The surface that this nanobody covers on its target, a DUF2969 domain-containing protein, is made up of a helix and a neighboring β-strand whose backbone is available for hydrogen bonding. All the structures and binding effects described here are computed predictions, and none comes from a laboratory measurement.

Target sequence: MSKKDKKIEIQILDAQVTVNGTKVDGYQLVIGKKIVGQIAELDSKFAVIKGEQVSGFYKNLDQAMGNIIEEYNLNR

Starting nanobody: QVQLQESGGGLVQPGGSLRLSCAASGFTGPIWMLSWVRQAPGEGREWVSTIFYRDDNTYYADSVEGRFTIARDNVKNTLYLLMDSLKSDDTAVYYCARVVQRGPYWFLQYWGQGTQVTVSS

Computed backbone of the complex, before any changes:
């Protein structure tokens, strides 16, 4: 009937994130059982990781998380 | 049940201005992030602007920076998008989306019906 009950639960978990074959401290964003994004702490910044490569650098975790969430929302 | 309601769209001439509003009904909660996206006819959705409620930091797509301003009402749970110097390329349906945080979880609450902005040429 209505698809208007539209909320999607997102978890943010501490994780080891692989960047160019090297594991670094970071975070993973999870919806359901699926990892939808990863963030690595690199060079005093927060790096969004796609396919083990840096996709973008952000000065704080909120921006990095926001980027992942917004891309998820746009591609739904 | 949460619904977001976008409003304030309309028909304007190039160079004109509009103010869009985003309101929520049937829900209250701590907002973490709120953003505007848009969709032009026959195209995918495009991110426009985001505000983070914790520090009031704002961010804009390159295509609108300097012309659009995202702001929130300090008293009400209402988001505005102030649009100046409108161009035909800004013609689209505009939607708001928000993320609330509750305990250790974040919840994406996404757009309603949207509001049409038409910049005639």
């Amino acid at each position: 009937m209505s698809k208007k009950d539209k909320k999607i639960e997102i978890q943010i978990l501490d994780a080891q994130v692989t960047v160019n074959g090297t594991k670094v401290d970071g975070y993973q964003l999870v919806i359901g059982k699926k990892i939808v994004g990863q963030i690595a702490e690199l060079d005093s910044k927060f790096a969004v990781i796609k396919g083990e490569q840096v996709s973008g650098f952000y000065k704080n975790l909120d921006q990095a998380m926001g980027n992942i969430i917004e891309e998820y929302n746009l591609n739904r | 049940q949460v619904q977001l309601q976008e409003s304030g769209g309309g028909l304007v001439q190039p160079g004109g201005s509009l103010r869009l509003s985003c309101a929520a009904s049937g829900f209250t909660g701590p907002i973490w992030m709120l953003s505007w996206v848009r969709q032009a006819p026959g195209e995918g959705r495009e991110w426009v602007s985001t505000i983070f409620y914790r520090d009031d930091n704002t961010y804009y797509a390159d295509s609108v920076e300097g012309r659009f301003t995202i702001a929130r009402d300090n008293v009400k749970n209402t988001l505005y998008l102030l649009m100046d110097s409108l161009k035909s390329d800004d013609t689209a349906v505009y939607y708001c989306a928000r993320v609330v945080q509750r305990g250790p979880y974040w919840f994406l609450q996404y757009w309603g019906q949207g509001t049409q902005v038409t910049v005639s040429s």

Residues are numbered sequentially along each chain, not by an antibody scheme. At the start, the binder's CDR3 loop pairs with the target strand at Ile8 and Ile10, while CDR1, CDR2 and several framework residues cover the target helix from Asp62 to Leu74. Each design is made from the current lead, initially this nanobody, and compared with it. All substitutions are in the binder.

In the Trp106Thr variant, predicted recognition of the target is poorer. Trp106 makes a backbone hydrogen bond to target Ile10 and rests against Ile12 and Met65, whereas the variant cannot be placed reliably. In this setting, threonine may be too small to replace that hydrophobic cover. The lead is unchanged.

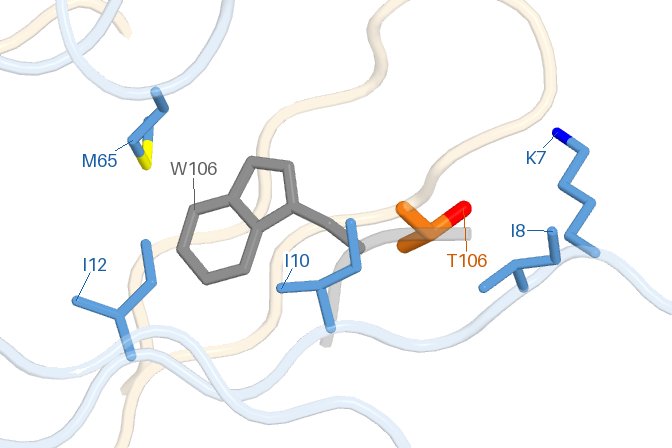
Trp106Thr, with the old side chain in gray, the new one in orange, and target residues including Ile10, Ile12 and Met65 in blue. Dashes in these pictures mark polar contacts in a single prediction; the description keeps to bonds found in a majority of the models.

Binding after Asn57Asp is predicted to be about the same. Asn57 in CDR2 only grazes target Asn60, while aspartate forms a salt bridge with target Lys59 and a hydrogen bond to Gln63. Packing elsewhere is both gained and lost. The new polar bonds may merely repay the cost of shedding water, and the substitution is not kept.

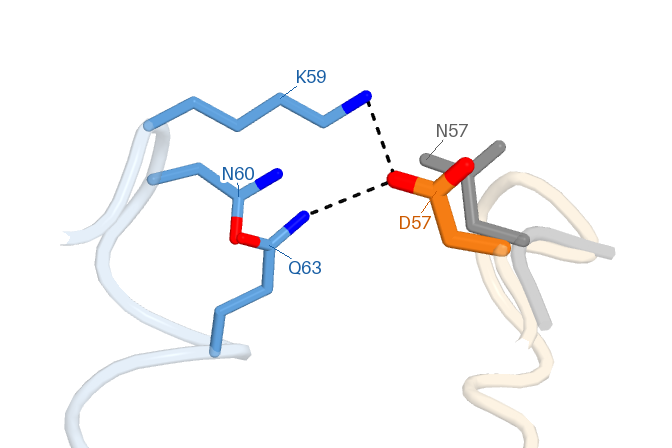
Asn57Asp beside target Lys59, Asn60 and Gln63.

The Phe52Tyr + Tyr105Asn variant's computed affinity decreases. In the lead, Phe52 lies on the target helix at Asp62, Gln63 and Gly66, and Tyr105 on the target strand at Glu9 and Gln11. The variant has no dependable pose, and either the added hydroxyl or the lost ring could be responsible. Both are dropped.

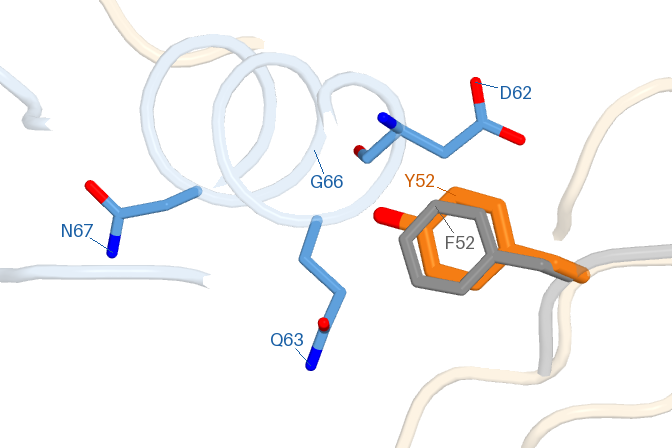
Phe52Tyr, overlaid on the earlier pose, with target Asp62, Gln63 and Gly66.

Were the binder to take on Phe107Asn, the expected result would be a loss of binding. Phe107 leans on target Glu9, between the CDR3 residues that pair with the strand. With asparagine the placement is uncertain, perhaps because it offers less packing surface and favors an extended backbone less. Phe107 stays.

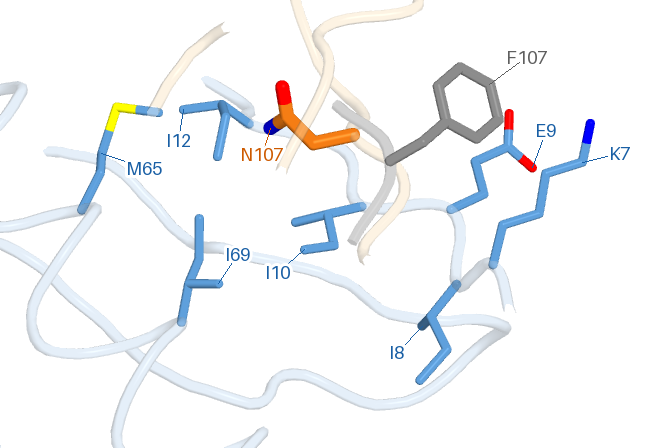
Phe107Asn, overlaid on the earlier pose, with target Ile8, Glu9, Ile10 and Met65.

In the Tyr105Arg variant, modelled recognition is better. Tyrosine only packs against target Glu9 and Gln11, but arginine forms a salt bridge with Glu9, and this charge pairing plausibly explains the gain. Binder Leu108 also reaches target Ile10, although Ser35 loses its hydrogen bond to target Glu70 and Phe52 its contact with target Gln63. This design becomes the current lead.

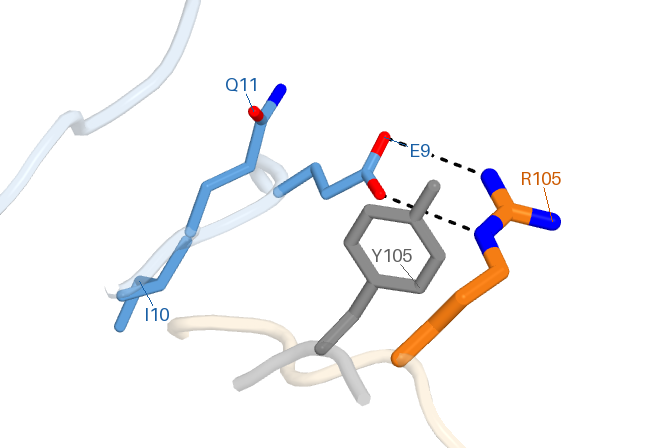
Tyr105Arg beside target Glu9, Ile10 and Gln11.

Binding after Gln109Arg is predicted to be far weaker. Gln109 in CDR3 brushes target Lys6 and Lys7, so arginine would bring a positive charge toward an already positive patch. Repulsion is a reasonable inference, though there is no trustworthy pose to confirm it. The substitution is discarded.

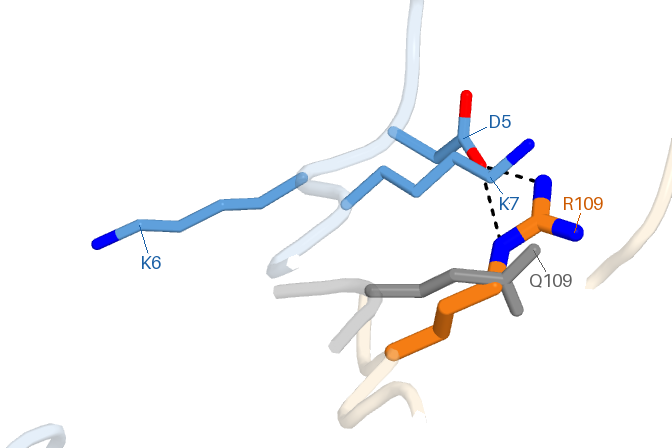
Gln109Arg near target Asp5, Lys6 and Lys7.

The Tyr110Val variant's predicted affinity falls. Tyr110 makes a backbone hydrogen bond to target Lys6 and packs against Lys6, Lys7, Ile8 and Arg76. Valine, probably too short to span this patch, holds no steady contact. The binder shifts, gaining a salt bridge from Asp55 to target Lys50 while Leu108 leaves target Ile10. The lead keeps tyrosine.

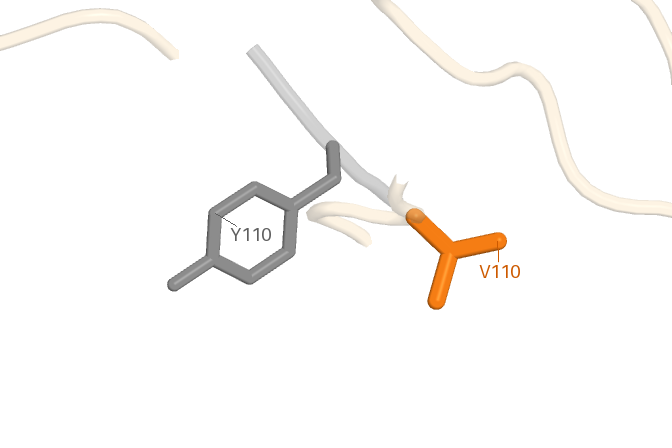
Tyr110Val, with the old binder overlaid on the new pose and no target residue near enough to draw.

Adopting Ser35Ala would bring a large loss of predicted binding. Ser35 in CDR1 has only a marginal contact with target Glu70 in this lead, yet alanine leaves the complex poorly defined. The hydroxyl may matter beside that carboxylate, but the contacts do not explain so large an effect. Serine is retained.

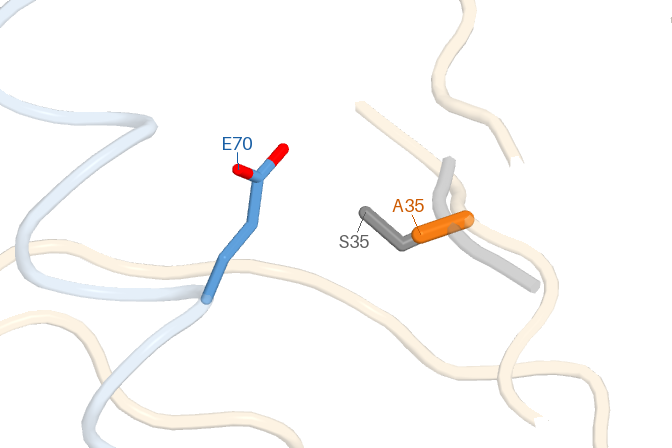
Ser35Ala, overlaid on the earlier pose, with target Glu70.

In the Met33Lys variant, computed recognition is much poorer. Met33 in CDR1 covers Gly66 and Ile69, a nonpolar stretch of the target helix. Lysine gives no convincing pose, probably because it would bury a charge there, and is rejected.

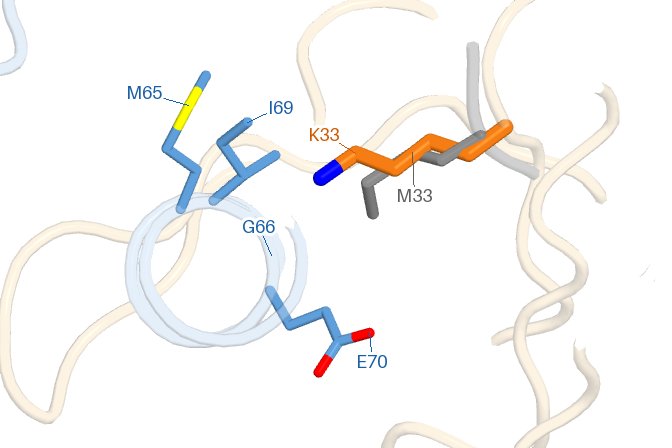
Met33Lys, overlaid on the earlier pose, with target Gly66, Ile69 and Glu70.

Modelled binding after Val99Gly is far weaker. Val99 in CDR3 touches both Ile10 on the target strand and Ile69 on the helix. Glycine removes this hydrophobic bridge and may loosen the loop, which could explain why no reliable complex emerges. The lead stands.

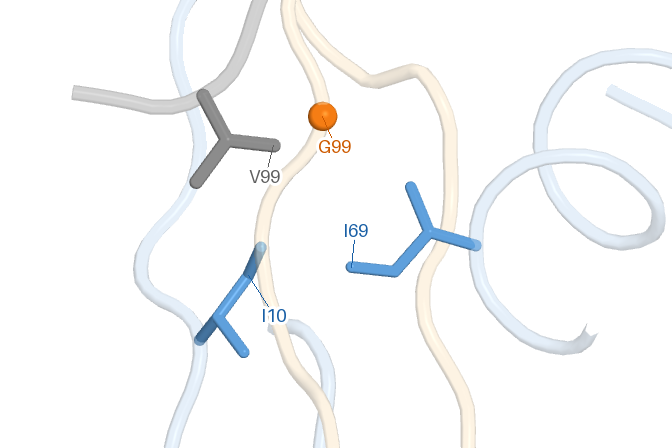
Val99Gly, overlaid on the earlier pose, with target Ile10 and Ile69.

The Phe52Ser variant's expected affinity drops sharply. The CDR2 ring lies over target Asp62 and Gly66, where glycine's lack of a side chain leaves room for a broad partner. Serine presumably cannot fill that space, and the binder's position becomes uncertain. Phenylalanine stays.

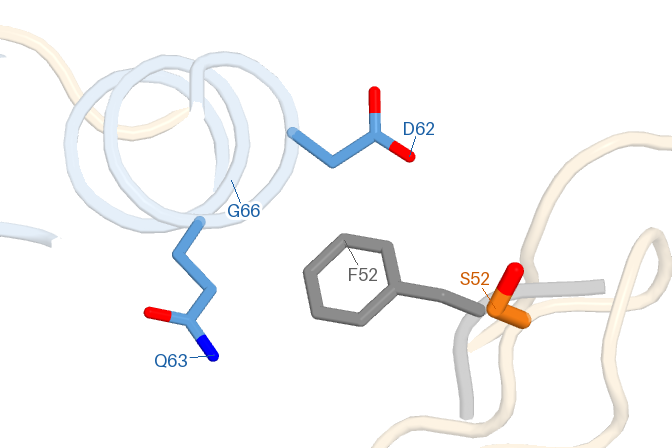
Phe52Ser, overlaid on the earlier pose, with target Asp62, Gln63 and Gly66.

Were the binder to take on Arg54Tyr + Val99Ala, the predicted loss of binding would be large. The pair removes the charge behind Arg54's salt bridge to target Asp62 and trims the side chain touching target Ile10 and Ile69. No clear pose results, and the two effects cannot be separated. Neither substitution is kept.

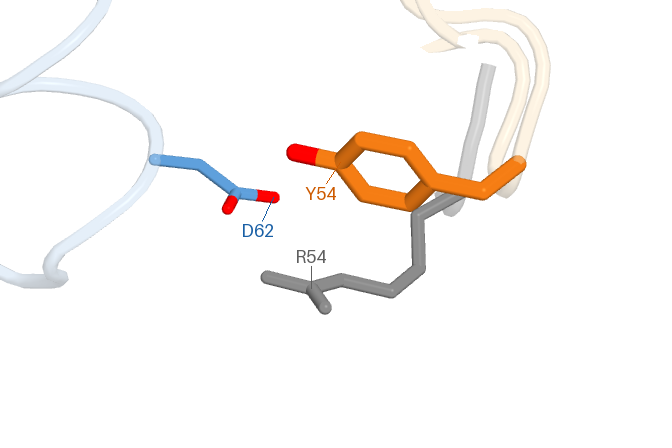
Arg54Tyr, overlaid on the earlier pose, with target Asp62.

In the Leu108Tyr variant, predicted recognition is far poorer. Leu108 pairs its backbone with target Ile8 and tucks among Ile8, Ile10, Tyr72 and Asn73, between strand and helix. The variant cannot be docked with confidence, suggesting that a long, rigid ring fits this space badly. Leucine remains.

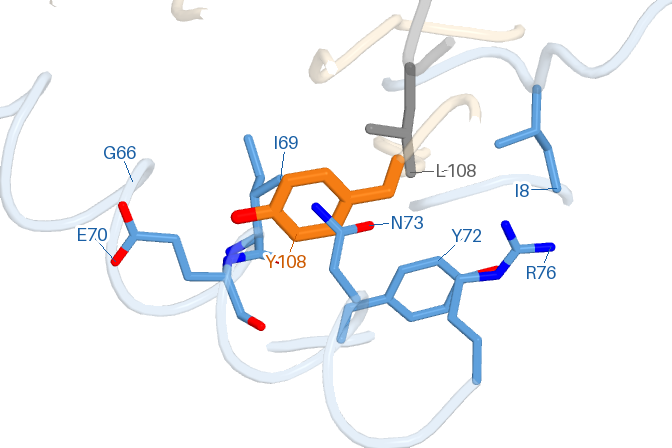
Leu108Tyr, overlaid on the earlier pose, with target Ile8, Ile69, Tyr72 and Asn73.

Binding after Ser35Asn + Tyr110Ile is computed to be weaker. Ser35's faint contact with target Glu70 and Tyr110's hold on target Lys6 to Ile8 and Arg76 disappear, and neither replacement finds a lasting partner. The binder moves, bringing Arg45 against target Lys6. The result resembles Tyr110Val, though either substitution could contribute, and both are dropped.

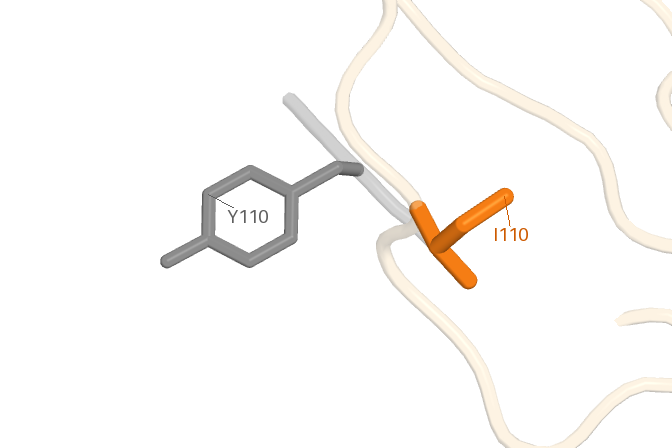
Tyr110Ile, with the old binder overlaid on the new pose and no target residue within drawing range.

The Trp32Tyr + Trp106Thr variant's predicted affinity increases greatly. Tyr32 in CDR1 preserves tryptophan's hydrogen bond to target Asp62 and its packing with Asp62 and Met65. Thr106 gives up target Ile10 and Met65 and lies against Glu9. The pose shifts, and the strand pairing slides by one residue: binder Phe107 now bonds to the backbone of target Ile10, and Gln109 to that of target Ile8.

Elsewhere, Phe52 regains target Gln63, and Arg45 bonds to the backbone of target Asn73 while nearing the like charge of Arg76. Arg105 loses its salt bridge to target Glu9, Val99 leaves target Ile69, and Phe107 leaves target Lys7. Trp106Thr alone is unfavorable in the starting nanobody, so its effect seems to depend on Tyr32, Arg105 or both. The new alignment may underlie the gain, but neither substitution can take sole credit. Both enter the current lead.

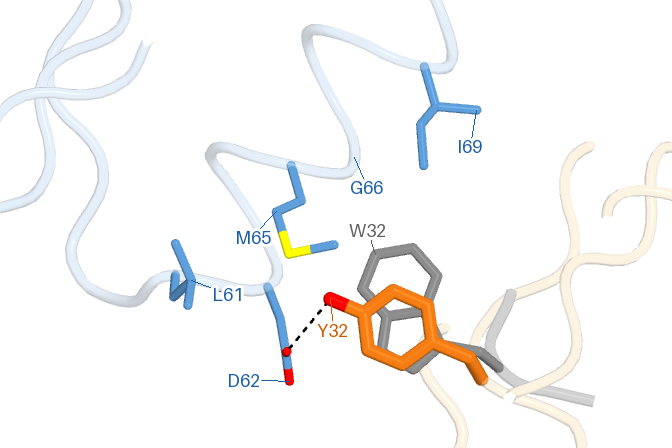
Trp32Tyr beside target Leu61, Asp62, Met65 and Gly66.

Taking on Phe107Tyr would cause a large loss of modelled binding. Besides pairing with the strand, Phe107 now rests on target Met65. Tyrosine yields no credible pose, possibly because its hydroxyl lacks room or a partner in these nonpolar surroundings. The lead is unchanged.

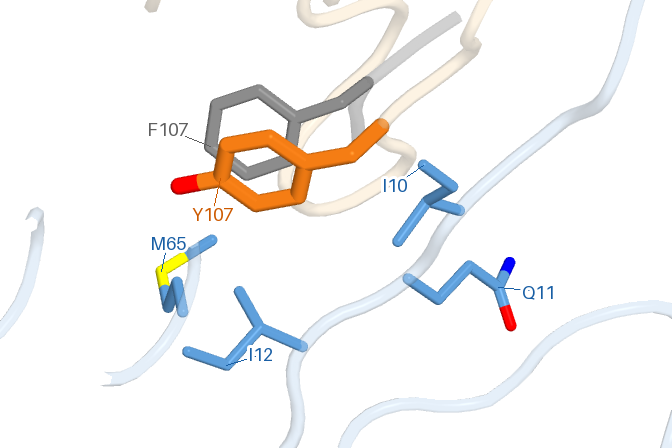
Phe107Tyr, overlaid on the earlier pose, with target Ile10, Ile12 and Met65.

In the Thr106Asp variant, predicted recognition is essentially intact. Packing against target Glu9 is exchanged for a hydrogen bond to Gln11. In this alignment, position 106 seems to face the strand's polar side, where either small polar residue serves. With no clear gain, threonine stays.

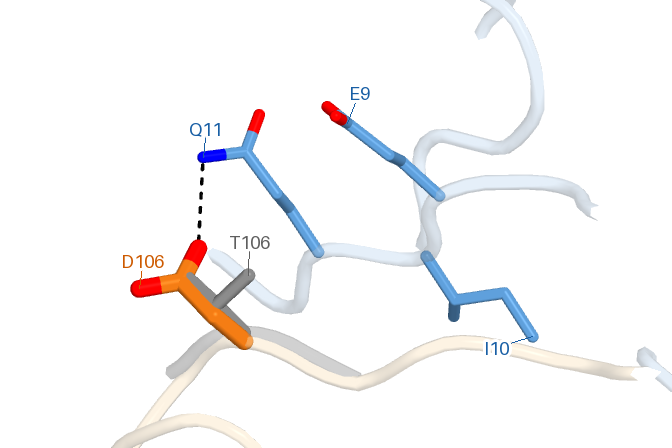
Thr106Asp beside target Glu9, Ile10 and Gln11.

Binding after Gln109Leu is predicted to be stronger. Leucine keeps the backbone bond to target Ile8 and trades a hydrogen bond to Asn73 for packing against Ile69 and Asn73. It appears to suit the largely nonpolar seam that Leu108 occupies in the earlier alignment. Binder Met33 gains packing and Ser35 a hydrogen bond at target Glu70, and Val37 meets target Leu74, while Trp47 loses its hydrogen bond to target Glu70 and Trp111 leaves target Asn73. The substitution is kept.

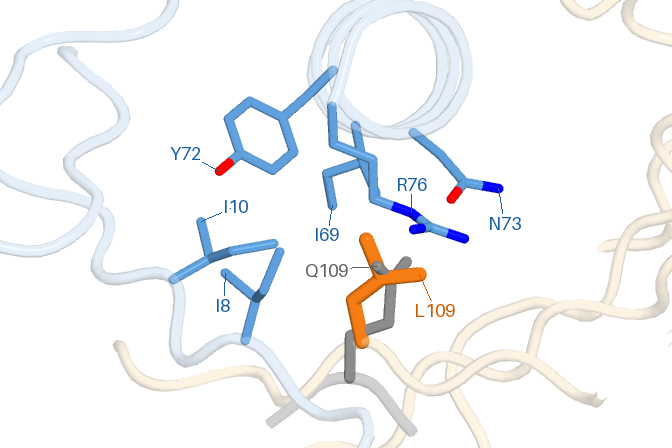
Gln109Leu among target Ile8, Ile10, Ile69, Tyr72 and Asn73.

The best design overall is Trp32Tyr + Tyr105Arg + Trp106Thr + Gln109Leu. It is predicted to bind far better than the starting nanobody, with a confidently modelled interface.

Final sequence: QVQLQESGGGLVQPGGSLRLSCAASGFTGPIYMLSWVRQAPGEGREWVSTIFYRDDNTYYADSVEGRFTIARDNVKNTLYLLMDSLKSDDTAVYYCARVVQRGPRTFLLYWGQGTQVTVSS

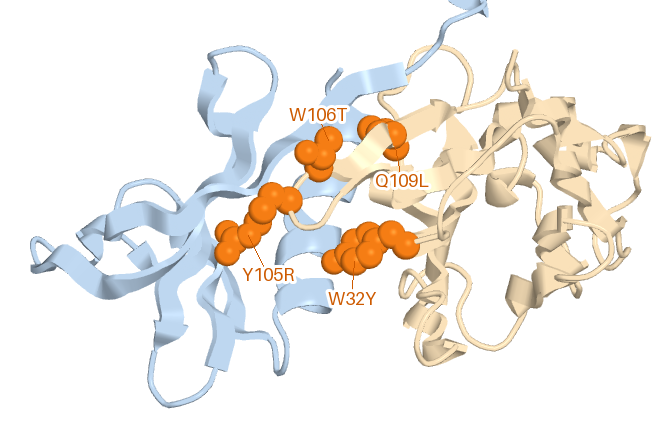
The whole final complex, with the target in pale blue, the binder in pale orange and the side chains that differ from the start as orange spheres.

Along the target strand, the predictions favor an extended CDR3 that pairs backbone to backbone, in the final design through Arg105, Phe107 and Leu109 with target Ile12, Ile10 and Ile8. Side chains facing the helix are best nonpolar and closely fitted: valine at 99, phenylalanine at 107 and leucine opposite target Ile8. Positive charge suits the strand's acidic residues, with binder Arg102 now meeting target Glu9 and Arg105 meeting target Asp14. Position 106 accepts threonine or aspartate in this alignment.

Over the helix, they favor an aromatic residue at binder position 32 against target Asp62 and Met65, methionine at 33 and phenylalanine at 52 around target Gly66, and serine at 35 beside target Glu70.

They disfavor shrinking binder positions 52 and 99, putting lysine at 33, placing arginine next to target Lys6 and Lys7, and forcing tyrosine into the nonpolar seam. Tyr110 is preferred to valine, and probably isoleucine, at least in the earlier alignment. A new salt bridge does not by itself ensure better predicted binding, and whenever the strand pairing slides, each CDR3 position needs to be judged again by what it now faces.